# Side chains at the interface of a RusA minibinder

An aspartate near the end of a target helix lies where two helices of an 80-residue minibinder converge, one reaching its backbone and the other resting against it. The target is the crossover junction endodeoxyribonuclease RusA from Streptomyces, possibly a single domain of it. All structures and effects described here come from computation, not from measurement.

Target sequence: MTVYTIALPAGLRLLNSNQRPHHHDRARLTKALRDAAMEAVSEHTALMQALAAAKPGPLFQRAHVLGILRPPSARRADPANWYPSFKAAVDGLVDAGLLADDDHTRLVGPDMRLGEKVKGGQLVLIVRGLAAGEDPLCSVEVAA

Starting binder: MSPLEQFARMLHAIIHARVSNRVRTRAQFRNFIRFMKKMLRKFAGRDPAERRLAEALFRRYRRELLAEFRRAMARYRAAQ

The two are predicted to dock like this:
């Protein structure tokens, strides 16, 4: 089972669901996060080798993404409030070819966790390929 | 092949696949071209010889990607 850890640079300005910036500013931040994720992929040598070997298809048919927010200072944070930032970063992974698309048939997640503090804040994506029908989460434990 | 040339080939292959299959607007295409330029310059660092090689690779691959973008758009429009 191959797991890729993709860390975006610390100190990027992040999108938060509680903020309502002007829509041009939000689009600009979204693009910056999307680009930063693709840049982080391009700097990951083993991942780049795997992506090149997988051409023309995506690296994974299905994947799980765990998103970790390493907060800049405050430890009381709801990581779900940063979902727009994780979504933008996942779009960058799709741009780089880790998945063909991020729809529910291909992507499980991103699941979101809070990590340890990092000056300036940092997003980290942990990506793992899934077999057809595999569910990495125990959501089905509710079923009899 | 130098490390820069190897990196450029991998980067070009990844971007080429996206241009072939997913890029549908000139704005999207320009974003991938800017990204490729940025990453090649970053890999080359400050060495003047490496920077000249990166620029040559960028110009070559930009030509190839533009040709592919035009073909991909023609295929997409024909399928509408």
């Amino acid at each position: 089972m191959t797991v890729y850890t993709i860390a975006l640079p610390a100190g990027l300005r992040l999108l938060n669901s509680n903020q309502r910036p002007h829509h041009h500013d939000r689009a600009r931040l979204t693009k910056a996060l999307r680009d930063a994720a693709m840049e982080a992929v391009s700097e990951h040598t083993a991942l780049m080798q795997a992506l090149a070997a997988a051409k023309p298809g995506p690296l994974f048919q299905r994947a799980h993404v765990l998103g970790i927010l390493r907060p800049p200072s405050a430890r009381r944070a709801d990581p779900a409030n940063w979902y727009p930032s994780f979504k933008a970063a996942v779009d960058g992974l799709v741009d780089a070819g880790l998945l063909a698309d991020d729809d529910h048939t291909r992507l499980v997640g991103p699941d979101m966790r809070l990590g340890e503090k990092v000056k300036g804040g940092q997003l980290v994506l942990i990506v793992r390929g899934l077999a057809a029908g595999e569910d990495p989460l125990c959501s089905v434990e509710v079923a009899a | 092949m130098s490390p820069l040339e190897q990196f450029a080939r991998m980067l070009h292959a990844i971007i080429h696949a996206r241009v072939s299959n997913r890029v549908r607007t000139r704005a999207q295409f320009r974003n991938f071209i800017r990204f490729m330029k940025k990453m090649l310059r970053k890999f080359a660092g400050r060495d003047p010889a490496e920077r000249r090689l990166a620029e040559a690779l960028f110009r070559r691959y930009r030509r190839e990607l533009l040709a592919e973008f035009r073909r991909a758009m023609a295929r997409y429009r024909a399928a509408q």

That aspartate is D95. Binder helix 1 also covers target M48, Q49, L51 and A52, while helix 2 faces target M38, E39 and E43. Mutations always refer to the binder, and each mutant is made from and compared with the incumbent, the best design so far.

## 1. F32M and M39I

The pair F32M and M39I is disfavored by the calculation. Position 32 keeps target M38 but loses D95, and position 39 keeps target E39 but loses E43. Reduced packing may be the cost, though neither mutation can be singled out.

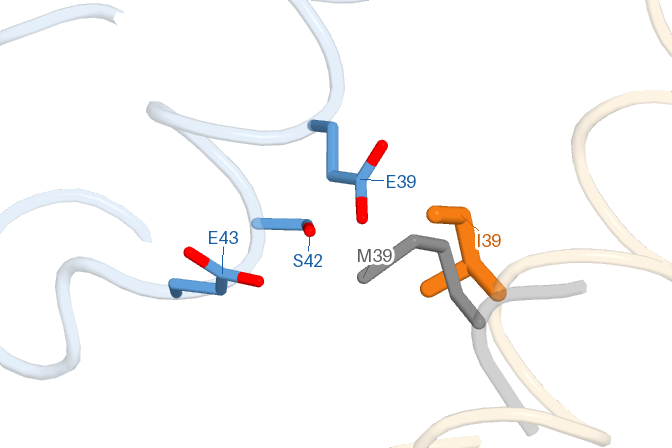
M39I beside target E39, S42 and E43, with the old side chain gray, the new one orange and target residues blue. In every panel, a dashed line is a polar contact in that particular model; only those that persist from model to model count as bonds in the text.

## 2. F32N

With F32N, predicted affinity is about unchanged. Asparagine gives up the ring's contacts with target M38 and D95, and binder R18 loses its hydrogen bond to the target V94 backbone. The contacts do not explain why this costs so little. The starting design remains the incumbent.

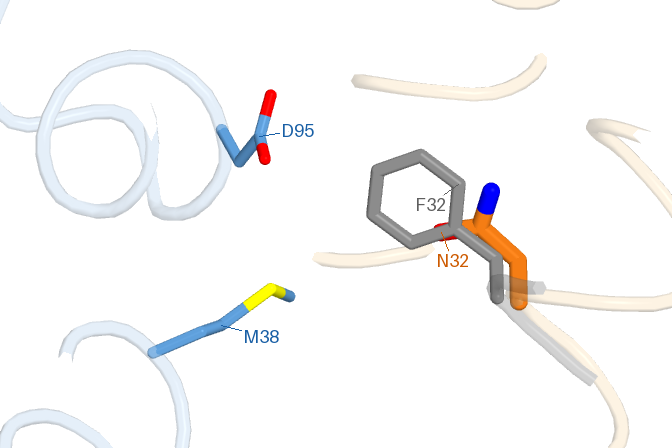
F32N with target M38 and D95.

## 3. R18Q

R18Q makes predicted binding far stronger. Both side chains hydrogen-bond to the backbone of target V94 and D95, and glutamine still leans on D95, though no longer on V94. Since no contact is added, one inference is that a shorter, neutral amide serves these backbone groups with less cost in flexibility or charge burial. This mutant becomes the incumbent.

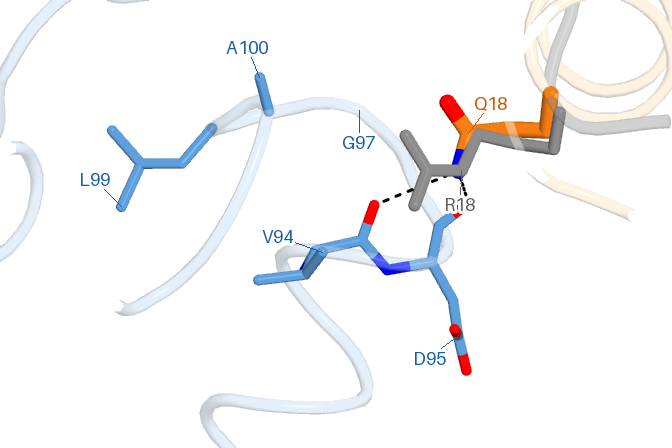
R18Q among target V94, D95, G97, L99 and A100.

## 4. R22L and F32K

Together, R22L and F32K have a strongly negative predicted effect. The mutant cannot be placed reliably on the target, so its contacts are unknown. Leucine's side chain cannot reproduce arginine's hydrogen bond to the target A100 backbone, and lysine would bring a charge beside target M38. Either could contribute.

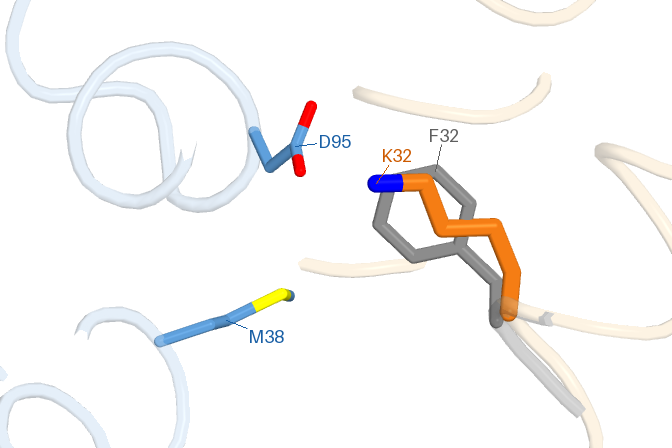
F32K near target M38 and D95, with the mutant laid onto the incumbent's pose.

## 5. F32R and F35R

The mutant carrying F32R and F35R is far inferior by the score, and no dependable complex emerges. In the incumbent, both phenylalanines lie against target M38. Two long, positive side chains probably make a poor cover for that greasy methionine, despite the acidic residues nearby.

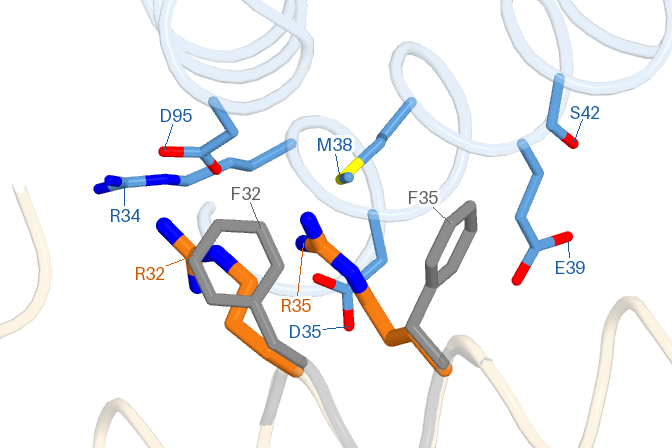
F32R and F35R overlaid on the incumbent's pose, with target R34, D35, M38, E39, S42 and D95.

## 6. F35V

Predicted affinity is lower with F35V. The smaller valine retains target M38 but no longer reaches E39. Elsewhere, binder I15 meets target M38 and binder R34 forms a salt bridge with target D35, while binder Q18 loses both hydrogen bonds to the target backbone. This suggests a shift in seating whose new contacts do not repay the losses.

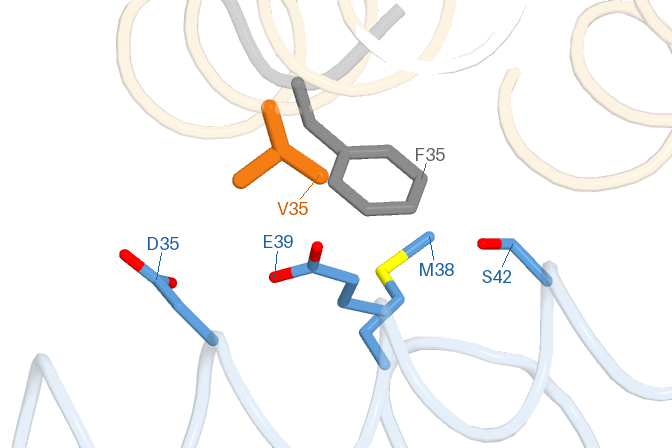
F35V with target D35, M38, E39 and S42.

## 7. K42N

The calculation strongly disfavors K42N. The incumbent's lysine forms a salt bridge with target E43, whereas asparagine finds no lasting partner. As this is the only mutation, lysine's reach and positive charge are the likely missing ingredients.

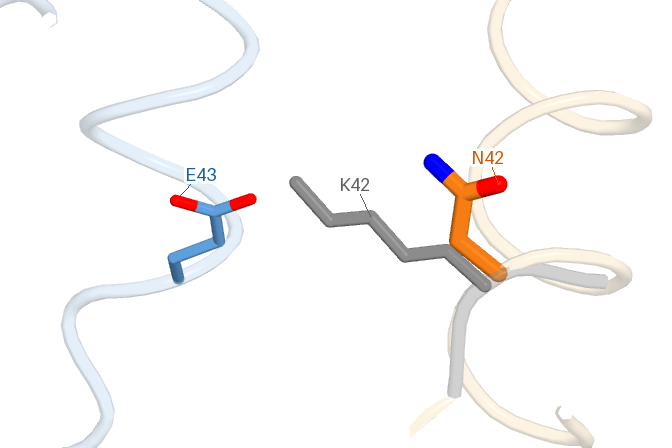
K42N opposite target E43.

## 8. M10Y and Q18R

Combining M10Y with Q18R gives much weaker predicted binding. Tyrosine keeps target Q49 and A52 but loses M48, and arginine bonds to the backbone of target V94 but not D95. Binder A13 also leaves target K55, while binder R34 moves away from the like charge of target K31. Reversing R18Q could explain much of the decline, so tyrosine's own effect is unresolved.

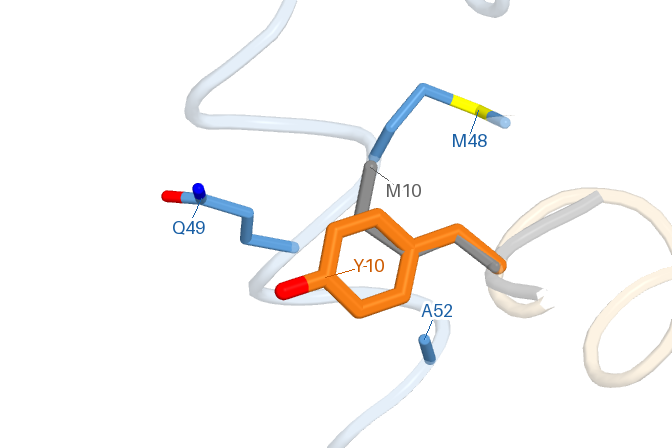
M10Y beside target M48, Q49 and A52.

## 9. K38H and M39W

For K38H with M39W, the predicted effect is strongly negative, and the binder's placement is uncertain. Both original residues touch target E39, the lysine through a salt bridge. A mostly neutral histidine would probably give up that pairing, and tryptophan may be too bulky for the space.

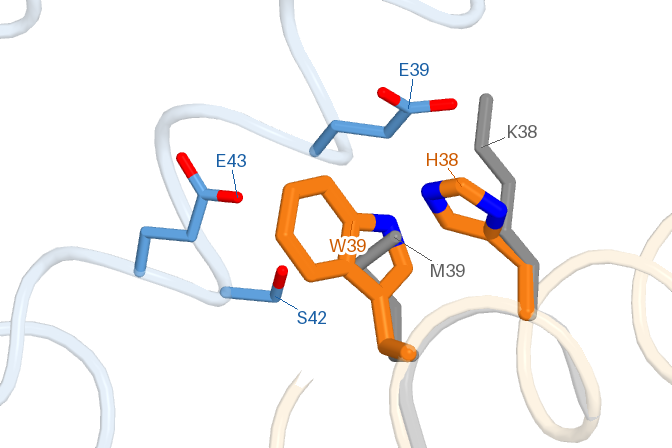
K38H and M39W superimposed on the incumbent's pose, near target E39, S42 and E43.

## 10. F7Y and F32Y

F7Y and F32Y together are favored by the calculation. Position 7 goes from simply touching target S42 to hydrogen-bonding with its side chain and backbone, and now rests on target M48. Binder Y32 keeps the packing against target M38 and D95 and adds a hydrogen bond to the D95 backbone.

The added hydroxyls appear to outweigh two lost contacts, binder A13 with target K55 and binder I14 with target A96, although their separate shares are unknown. Both tyrosines pass into the new incumbent.

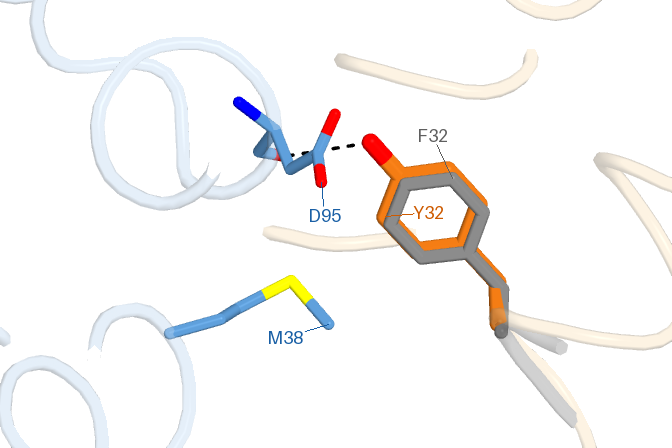
F32Y with target M38 and D95.

## 11. R9E and M10E

R9E with M10E leaves predicted binding about the same. Position 9 has no persistent target contact before or after. Glutamate at 10 still touches target Q49 and A52, but both it and binder Y7 lose target M48, apparently at little net cost. The incumbent stays.

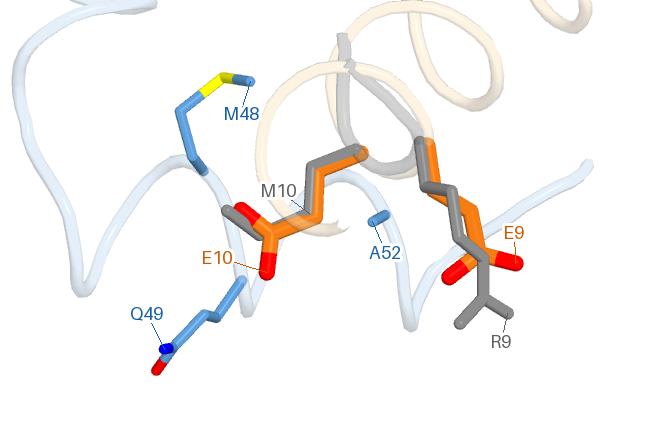
R9E and M10E with target M48, Q49 and A52.

## 12. Q18V

Predicted affinity is far lower with Q18V, which yields no trustworthy bound arrangement. Valine is short and branched, and its side chain cannot donate hydrogen bonds. Losing glutamine's links to the backbone of target V94 and D95 is the probable cause.

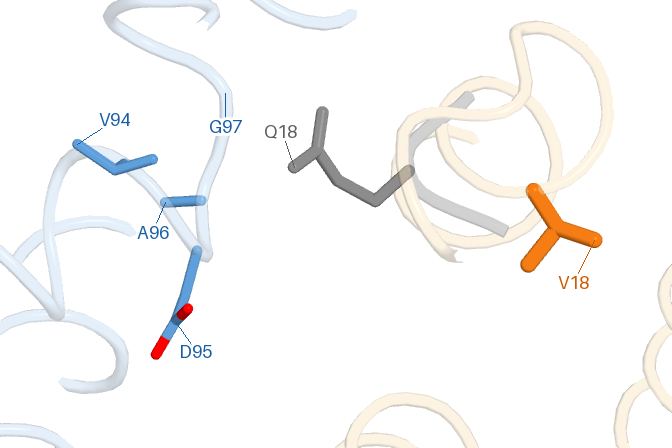
Q18V laid onto the incumbent's pose, beside target V94, D95, A96 and G97.

## 13. M10Q

The predicted effect of M10Q is roughly neutral, and the incumbent is retained. Methionine lies against target M48, Q49 and A52, whereas glutamine only grazes the first two. A residue can thus look well packed and yet seem to contribute little.

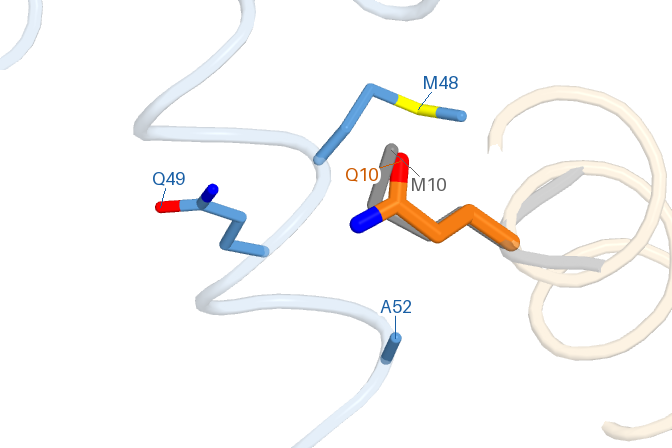
M10Q near target M48, Q49 and A52.

## 14. A17D and F35H

With A17D and F35H, the mutant is superior by the score. Where alanine has no stable contact, aspartate nestles against target K55 and P56, forms a salt bridge with K55 and hydrogen-bonds to the G57 backbone. Histidine preserves ring packing on target M38 and E39 and turns the S42 contact into a hydrogen bond.

Binder N31 also gains hydrogen bonds to target K31 and D35, and binder I14 reaches target A52. In exchange, binder Y7 loses its bond to the target S42 side chain, and binder N21 its bond to the target P56 backbone. Better polar matching plausibly explains the gain, but neither mutation is tested alone. Both join the incumbent.

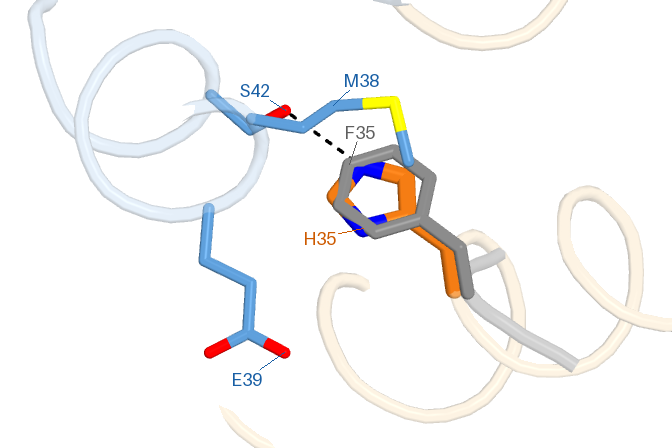
F35H with target M38, E39 and S42.

## 15. I14W and K42Y

Predicted binding is much weaker with I14W and K42Y, and no reliable pose is found. Tryptophan may overfill the place isoleucine occupies among target M48, L51 and A52. Tyrosine cannot form the salt bridge to target E43, a loss that K42N suggests could suffice by itself.

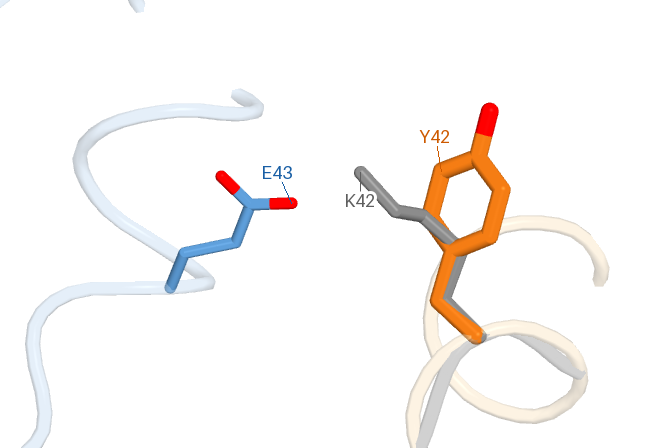
K42Y opposite target E43, with the mutant overlaid on the incumbent's pose.

## 16. M10D

M10D is about level with the incumbent by the score and is not carried forward. Aspartate keeps target A52 while losing M48 and Q49, which again suggests that methionine's packing here is dispensable.

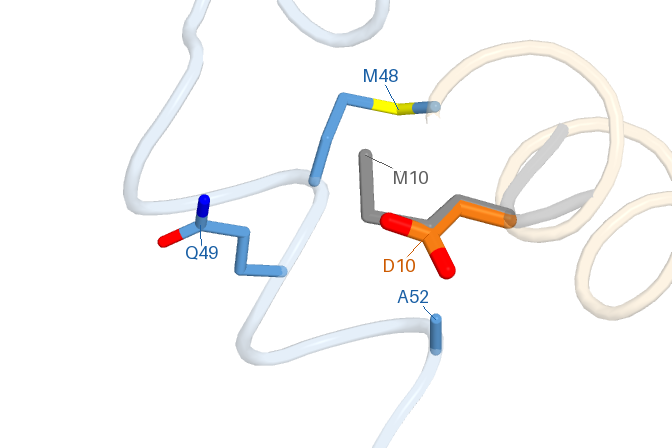
M10D beside target M48, Q49 and A52.

## The best design

Mutant 14 is the best overall, with far higher predicted affinity than the start and a confidently modelled interface. It carries F7Y, A17D, R18Q, F32Y and F35H.

Final binder: MSPLEQYARMLHAIIHDQVSNRVRTRAQFRNYIRHMKKMLRKFAGRDPAERRLAEALFRRYRRELLAEFRRAMARYRAAQ

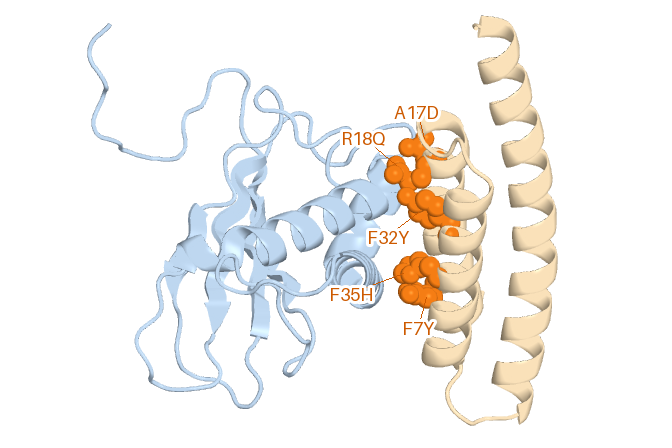
The final complex, with the target pale blue, the binder pale orange and side chains that differ from the start as orange spheres.

## What this target wants

The clearest preferences come from single mutations. The predictions favor glutamine over arginine or valine at binder position 18, facing the backbone of target V94 and D95, and lysine over asparagine at 42, facing target E43. At 35, they favor a ring over valine, spanning target M38 and E39.

Paired mutations suggest adding polar groups while preserving packing. Tyrosines at 7 and 32 are favored together, as are histidine at 35 and an aspartate at 17 that meets the target's K55 loop. Less direct evidence supports keeping binder I14 on the hydrophobic patch, binder R22 by the target A100 backbone, and binder K38 and M39 against target E39. Position 10 tolerates several polar or acidic replacements without predicted gain.

The calculation disfavors removing the lysines that face the target's glutamates and surrounding target M38 with positive charges. Tryptophan at 14 or 39 also warrants caution, although each appears only alongside the loss of a salt-bridging lysine.